User: The target is lipoprotein Spr from Sphingobacteriaceae.

Target sequence: MSIKRNILFFFSLILLLSSCSVNKKVNSNSGHSSSVLTDASEARGKNYSTSSLDNYADLLQVKKKELNPTLYSFIDEWMGIPHRMGGATKRGVDCSGFVNILYLKVYKENLPRSSRDMDGAIKSKRNSQLKEGDLVFFSFGGRNVDHVGVYLHNNKFVHVSTKKGVIISDLKDSWYAKYFTNAGTPKS

Starting minibinder: SPLAGMTKAQAEAWLAEQRAAFEAQLKELGDDDQSDDDAPFTPAEQEAFDAVHNMDDDGNDEEIEELLHMLRYVIRLHWRLQRALRRAARRQRQ

A model of the two together, with the target as the first chain:
């Protein structure tokens, strides 16, 4: 069977049918989807006080003094925001867009826009050396890095799940461990 | 969307087939541009993404997440292939 015919069929059909959408609500982003999808988000719109840090200290199994208050204020604000490819807003964000915005707002650093370019711009570390703010990288769909998150504490990291939106996950989870490729700190 | 009405297993197999086809064509062209574009999906690409996203009825979010990443990768391979074909056409004219 011709490989070129299969390619033309699939992606030509997608391009030609873009104007023939079935009027599903999939593009409407009904107002509850983002707040319902996150397991780690227990509070909506918490002000970023010392009491808010108590919840993250418990989740991350560390003392509050080990937490950067600016970082967890940002995370709390974005928790549960849905995934959107190419997105960089609270209506939807992709993994590298989220990390890019986080770094700009929290660390005042301008990272590359793509996860692959971010991976090329870090100083690699062993997992035992990871600190709050370091980047963690994955390759789920191919041979190249295609996903990025921000390390927190005790193997926890924050990222944008394509299914669940912005969440905190665990590097020791077998699924994330399977696809993990690299970690490190951005080069100054 | 070709993915509409597929089971998760059918979608996985079909995407793996598309992935292999695109990778083979990129290899035949000898084009080593591996740049990724973080541009938004077209409406048709977003429809395919939403179709996979809405397959989740059994609570296995990891299986759906894996399919969504594979779909994104296949779409990006298609973008790379289209660029490689345009470059090949330009070289042929010169």

All structures and binding effects here are computed, not measured.

The first step puts leucine in place of binder Gln34, leucine in place of Phe49 and arginine in place of Glu65. Gln34 hydrogen-bonds to target Arg116 and Asn144, Phe49 touches target His83 and Thr162, and Glu65 hydrogen-bonds to target Ser161, Thr162 and Lys163. Is that positive, negative or null for affinity?

Model: Strongly negative, the predictions say. No reliable complex emerges, so there are no new contacts to read, and no single edit can be blamed.

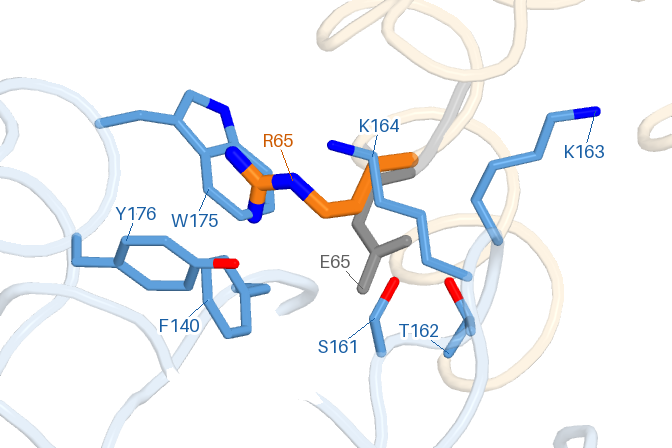
Arginine (orange) in place of binder Glu65 (gray), with target Ser161, Thr162, Lys163 and Trp175 in blue. These views use one predicted model apiece and draw its polar contacts as dashes; the text goes by what most predictions agree on, which may be fewer bonds.

User: Would valine in place of Glu65, with tyrosines in place of Val74 and His78, compromise the binder's hold? All sit in helix 3, the latter two against target Phe11.

Model: Yes, severely, by prediction. Again no dependable pose appears. Both variants remove Glu65, which makes it a suspect.

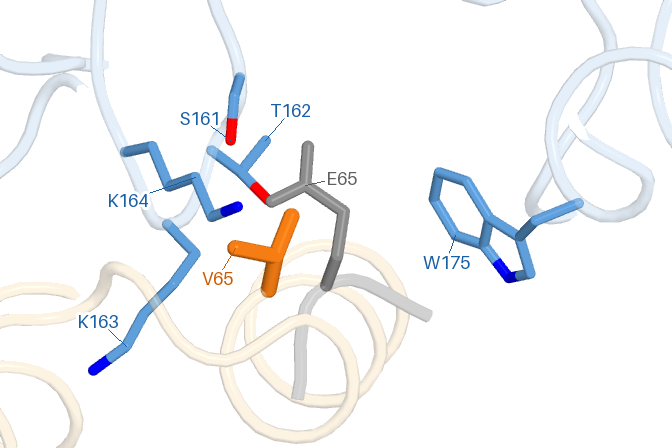
Valine in place of binder Glu65, near target Ser161, Thr162 and Lys163.

User: Should I expect glutamine in place of Glu65, alone, to boost binding?

Model: No, expect a steep decline, with no trustworthy modelled complex. Glutamine is similar in size, so the site probably needs glutamate's charge or its paired hydrogen-bond acceptors.

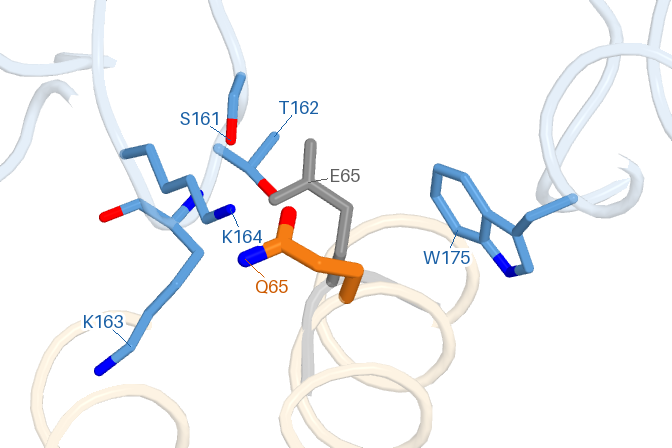
Glutamine in place of binder Glu65, near target Ser161, Thr162 and Lys163.

User: Rate tryptophan in place of Phe49, the helix 2 residue against target His83 and Thr162: helps, hurts or neutral?

Model: It is predicted to help, and joins the baseline. The binder shifts, and tryptophan meets the same partners, probably covering them more fully with its larger ring system.

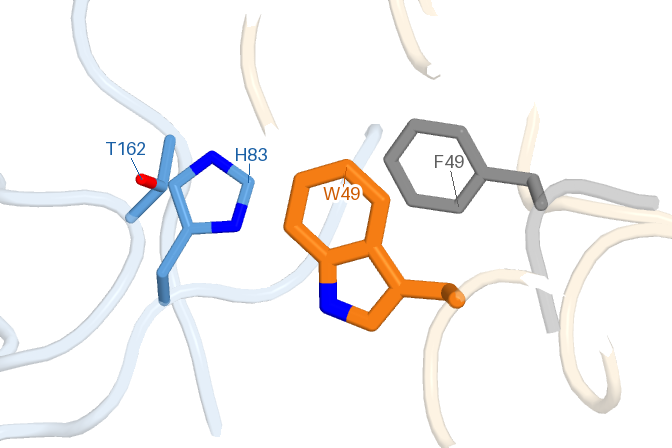
Tryptophan in place of binder Phe49, with target His83 and Thr162.

User: Next come serine in place of Ala39, tyrosine in place of His53 and lysine in place of Arg72. Ala39 grazes target Met85 and Gly86, His53 holds target Lys163, and Arg72 lies on target Met85 and salt-bridges target Asp146. Positive, negative or null?

Model: Negative for predicted affinity. Ser39 stays peripheral and Tyr53 adds contact with target Asn29, but Lys72 lacks the salt bridge. The shorter lysine may reach Asp146 less well, though its effect is not isolated.

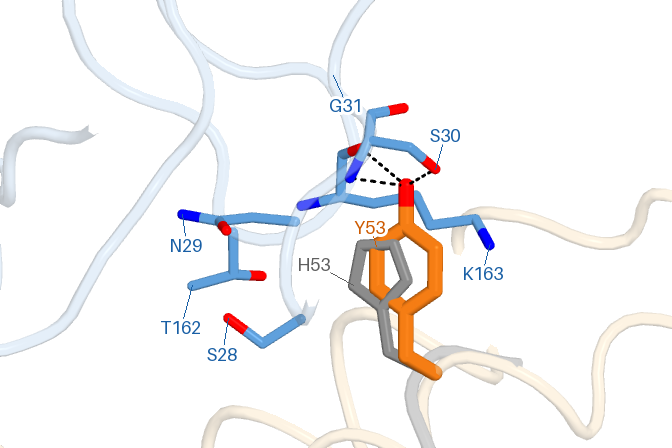
Tyrosine in place of binder His53, with target Asn29, Thr162 and Lys163.

User: In helix 3, Glu66 touches target Trp175 and hydrogen-bonds to target Tyr179. Would tryptophan in its place compromise the hold?

Model: Unlikely; the predicted hold stays about the same, and the baseline keeps Glu66. Tryptophan rests against both target rings, perhaps making up for the lost hydrogen bond.

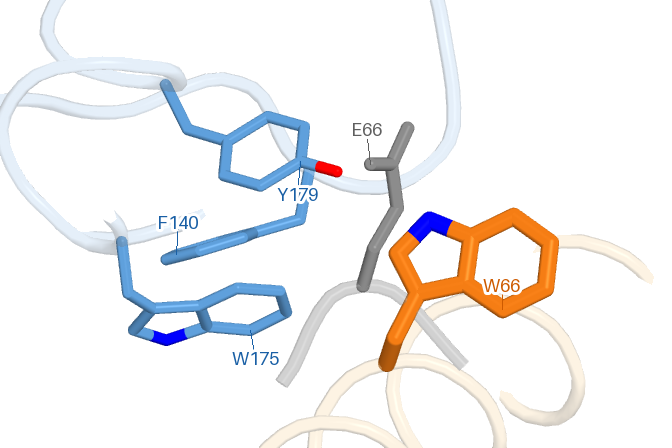
Tryptophan in place of binder Glu66, with target Phe140, Trp175 and Tyr179.

User: Should I expect a boost from glutamine in place of Asp36, a loop residue that only brushes target Arg116?

Model: Yes, a boost is predicted, and the edit carries forward. Gln36 nestles against target Ser114 and Arg116, hydrogen-bonding to the target's Ser115 side chain and the backbones of Ser115, Arg116 and Val145. Its extra length and an amide that both donates and accepts hydrogen bonds probably make this possible.

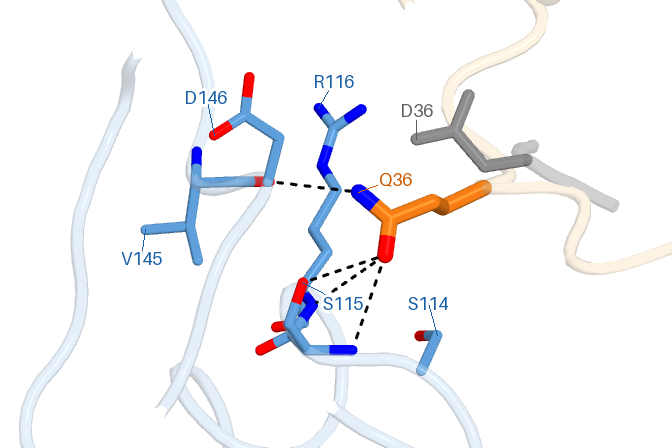
Glutamine in place of binder Asp36, with target Ser114, Ser115, Arg116 and Val145.

User: Glu65 now hydrogen-bonds to target Ser161 and Thr162 and touches target Lys163 and Trp175. Does glycine in its place help, hurt or do nothing?

Model: It hurts badly in the prediction, leaving no credible pose. Glycine removes the side chain that makes those bonds and may also loosen the helix.

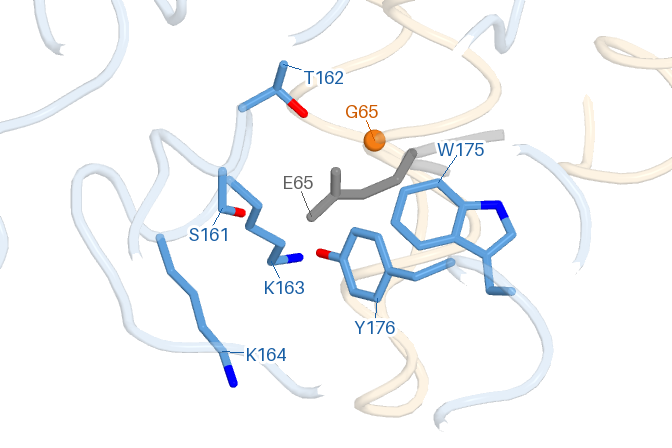
Glycine in place of binder Glu65, near target Ser161, Thr162 and Trp175.

User: Rate phenylalanine in place of His69, which reaches from helix 3 to target Phe140, His147, Thr162 and Trp175: positive, negative or null?

Model: Negative, as modelled. Phenylalanine keeps those neighbours, but the binder moves. Its Glu65 loses the bond to target Thr162, and its Arg72 loses the salt bridge. The smaller, polar histidine may seat this helix better.

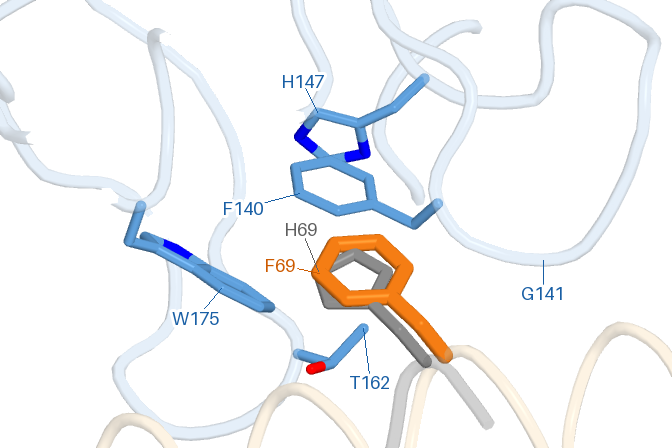
Phenylalanine in place of binder His69, with target Phe140, His147, Thr162 and Trp175.

User: Would isoleucine in place of Ser1, with tryptophans in place of Asn54 and Glu65, compromise the hold? Only Glu65 touches the target consistently.

Model: Yes, a large loss is predicted, with no convincing complex. Losing Glu65 could be enough, judging by the single edits there.

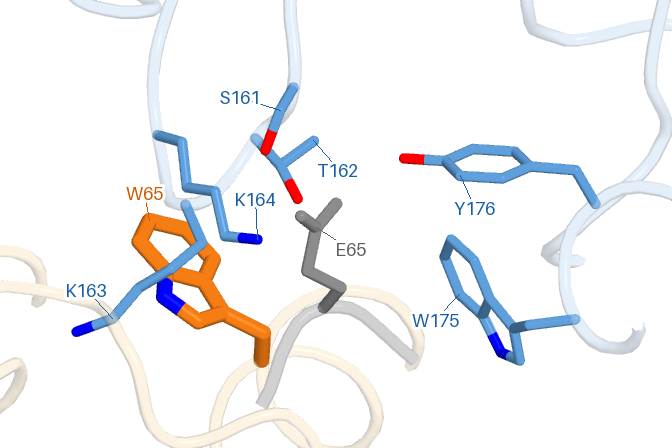
Tryptophan in place of binder Glu65, near target Ser161, Thr162 and Trp175.

User: Should I expect a boost from glutamine in place of Leu3, aspartate in place of Glu47 and proline in place of Leu85? None of the originals has a steady target contact.

Model: No, expect a decline. Gln3 skims target Ser19 and Asp47 meets target Leu17, while binder His69 leaves target Trp175. Proline may disrupt helix 3, but this step cannot separate the edits.

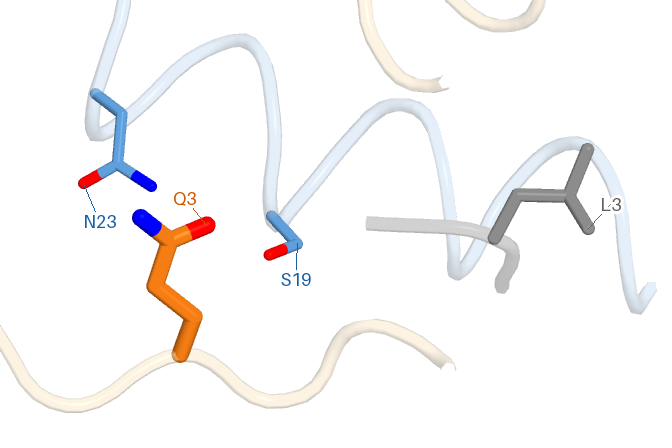
Glutamine in place of binder Leu3, with target Ser19 and Asn23.

User: Arg19, in helix 1, hydrogen-bonds to the backbone of target Gly141. Rate glutamine in its place: helps, hurts or neutral?

Model: Neutral, by prediction, so Arg19 stays. Glutamine makes no lasting target contact, which suggests the bond contributes little.

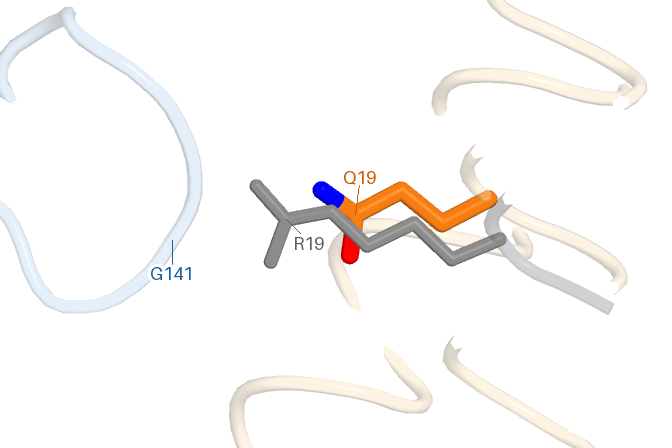
Glutamine in place of binder Arg19, with target Gly141.

User: Take valine in place of Ser1, isoleucine in place of Trp14 and histidine in place of Asn54, all positions without steady target contact. Positive, negative or null?

Model: Strongly negative for computed affinity. Ile14 meets target Leu13, His54 grazes target Lys24 and Val1 stays clear. In the shifted pose, binder Gln36 loses its bonds to the backbones of target Ser115 and Val145. The bulky Trp14 in helix 1 may support the binder's fold, though the cause is uncertain.

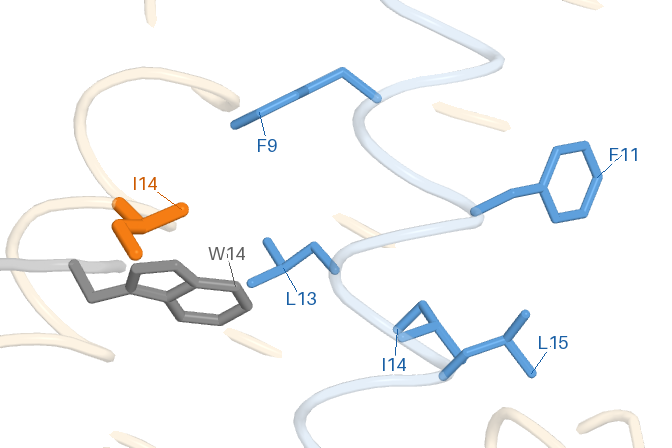
Isoleucine in place of binder Trp14, with target Phe11, Leu13 and Ile14.

User: Would asparagine in place of Asp38, isoleucine in place of Glu62 and arginine in place of Leu85 compromise the hold? Loop residue Asp38 salt-bridges target Arg113 but lies near target Asp94. In helix 3, Glu62 touches target Trp175 and Leu85 has no regular target partner.

Model: Unlikely; the hold is predicted to tighten, and all three enter the baseline. Asn38 rests on Arg113, Ile62 rests on Trp175, and Arg85 stays off the target. Binder Glu66 gains a hydrogen bond to Trp175, while Glu65 loses its bond to target Thr162. Less repulsion from Asp94 and a nonpolar partner for Trp175 are plausible reasons, but neither is tested alone.

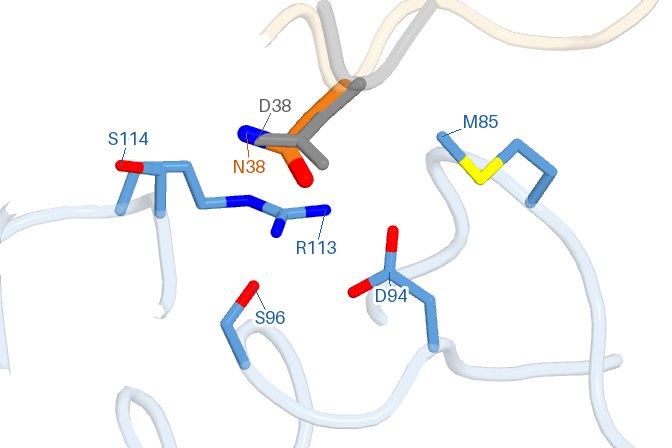
Asparagine in place of binder Asp38, with target Met85, Asp94 and Arg113.

User: Should I expect a boost from histidine in place of Trp49, which covers target His83 and Thr162?

Model: No, expect a sharp decline. Histidine hardly reaches either residue, binder Gln36 loses some backbone partners, and binder Arg72 loses its salt bridge. Together with the phenylalanine comparison, this suggests the patch needs a large ring.

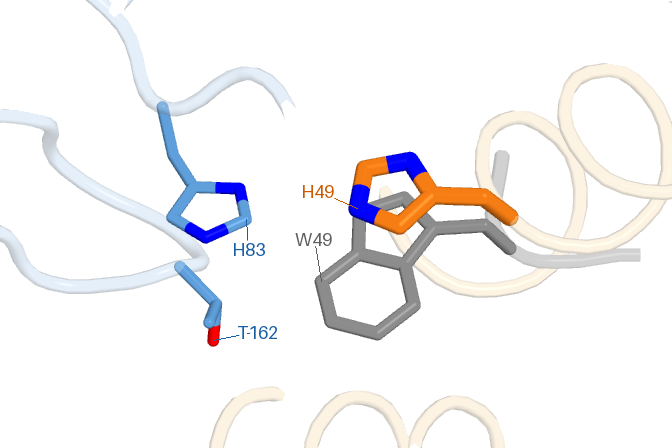
Histidine in place of binder Trp49, with target His83 and Thr162.

User: Rate tyrosine in place of Glu66, now hydrogen-bonded to target Trp175 and Tyr179: helps, hurts or neutral?

Model: It is predicted to hurt. Tyrosine still touches Trp175 but makes neither bond, and binder His69 slips off Trp175. Tryptophan here, on an earlier baseline, keeps contact with Tyr179, which may be why it is tolerated.

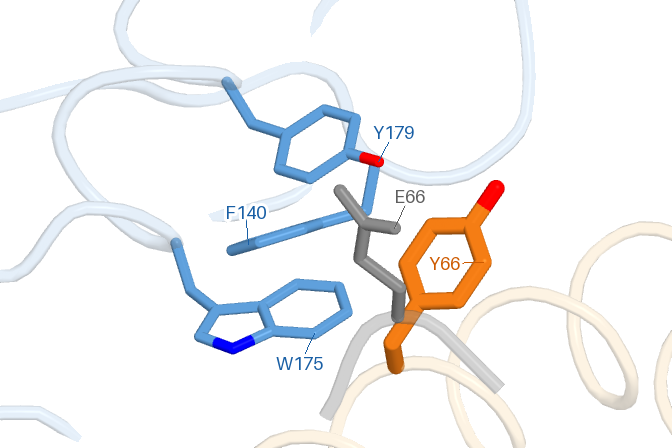
Tyrosine in place of binder Glu66, with target Phe140, Trp175 and Tyr179.

User: Which design ranks highest?

Model: The current baseline, predicted to bind far better than the start. It has glutamine in place of Asp36, asparagine in place of Asp38, tryptophan in place of Phe49, isoleucine in place of Glu62 and arginine in place of Leu85.

Final sequence: SPLAGMTKAQAEAWLAEQRAAFEAQLKELGDDDQSQDNAPFTPAEQEAWDAVHNMDDDGNDIEIEELLHMLRYVIRLHWRLQRARRRAARRQRQ

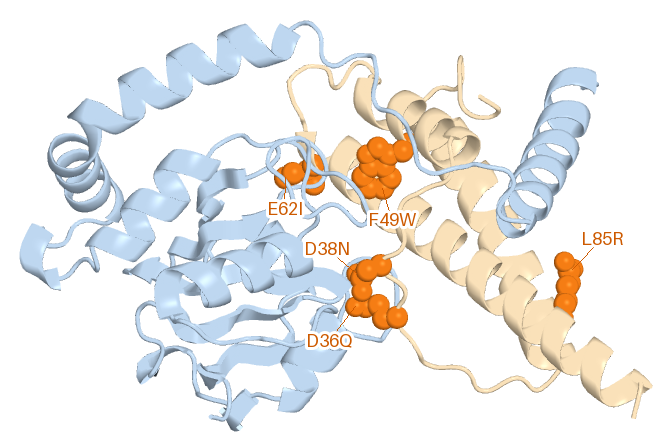
The final complex, with the target pale blue, the binder pale orange and the changed side chains as orange spheres.

User: What does this target want from a binder?

Model: Above all, the predictions favor glutamate at binder position 65, hydrogen-bonded to target Ser161. They also favor tryptophan at 49 over target His83 and Thr162, and glutamine at 36 to bond with the target backbone around Ser115. Histidine suits 69, and position 66 does best with a side chain that reaches both target Trp175 and Tyr179.

Grouped edits give weaker support to arginine at binder position 72 for target Asp146, a neutral amide at 38 near target Asp94, and a nonpolar side chain at 62 against target Trp175.

The predictions argue against replacing binder Glu65, even with glutamine, shrinking the ring at 49, or using phenylalanine at 69 or tyrosine at 66. More tentatively, they disfavor proline in helix 3 and removing binder Trp14.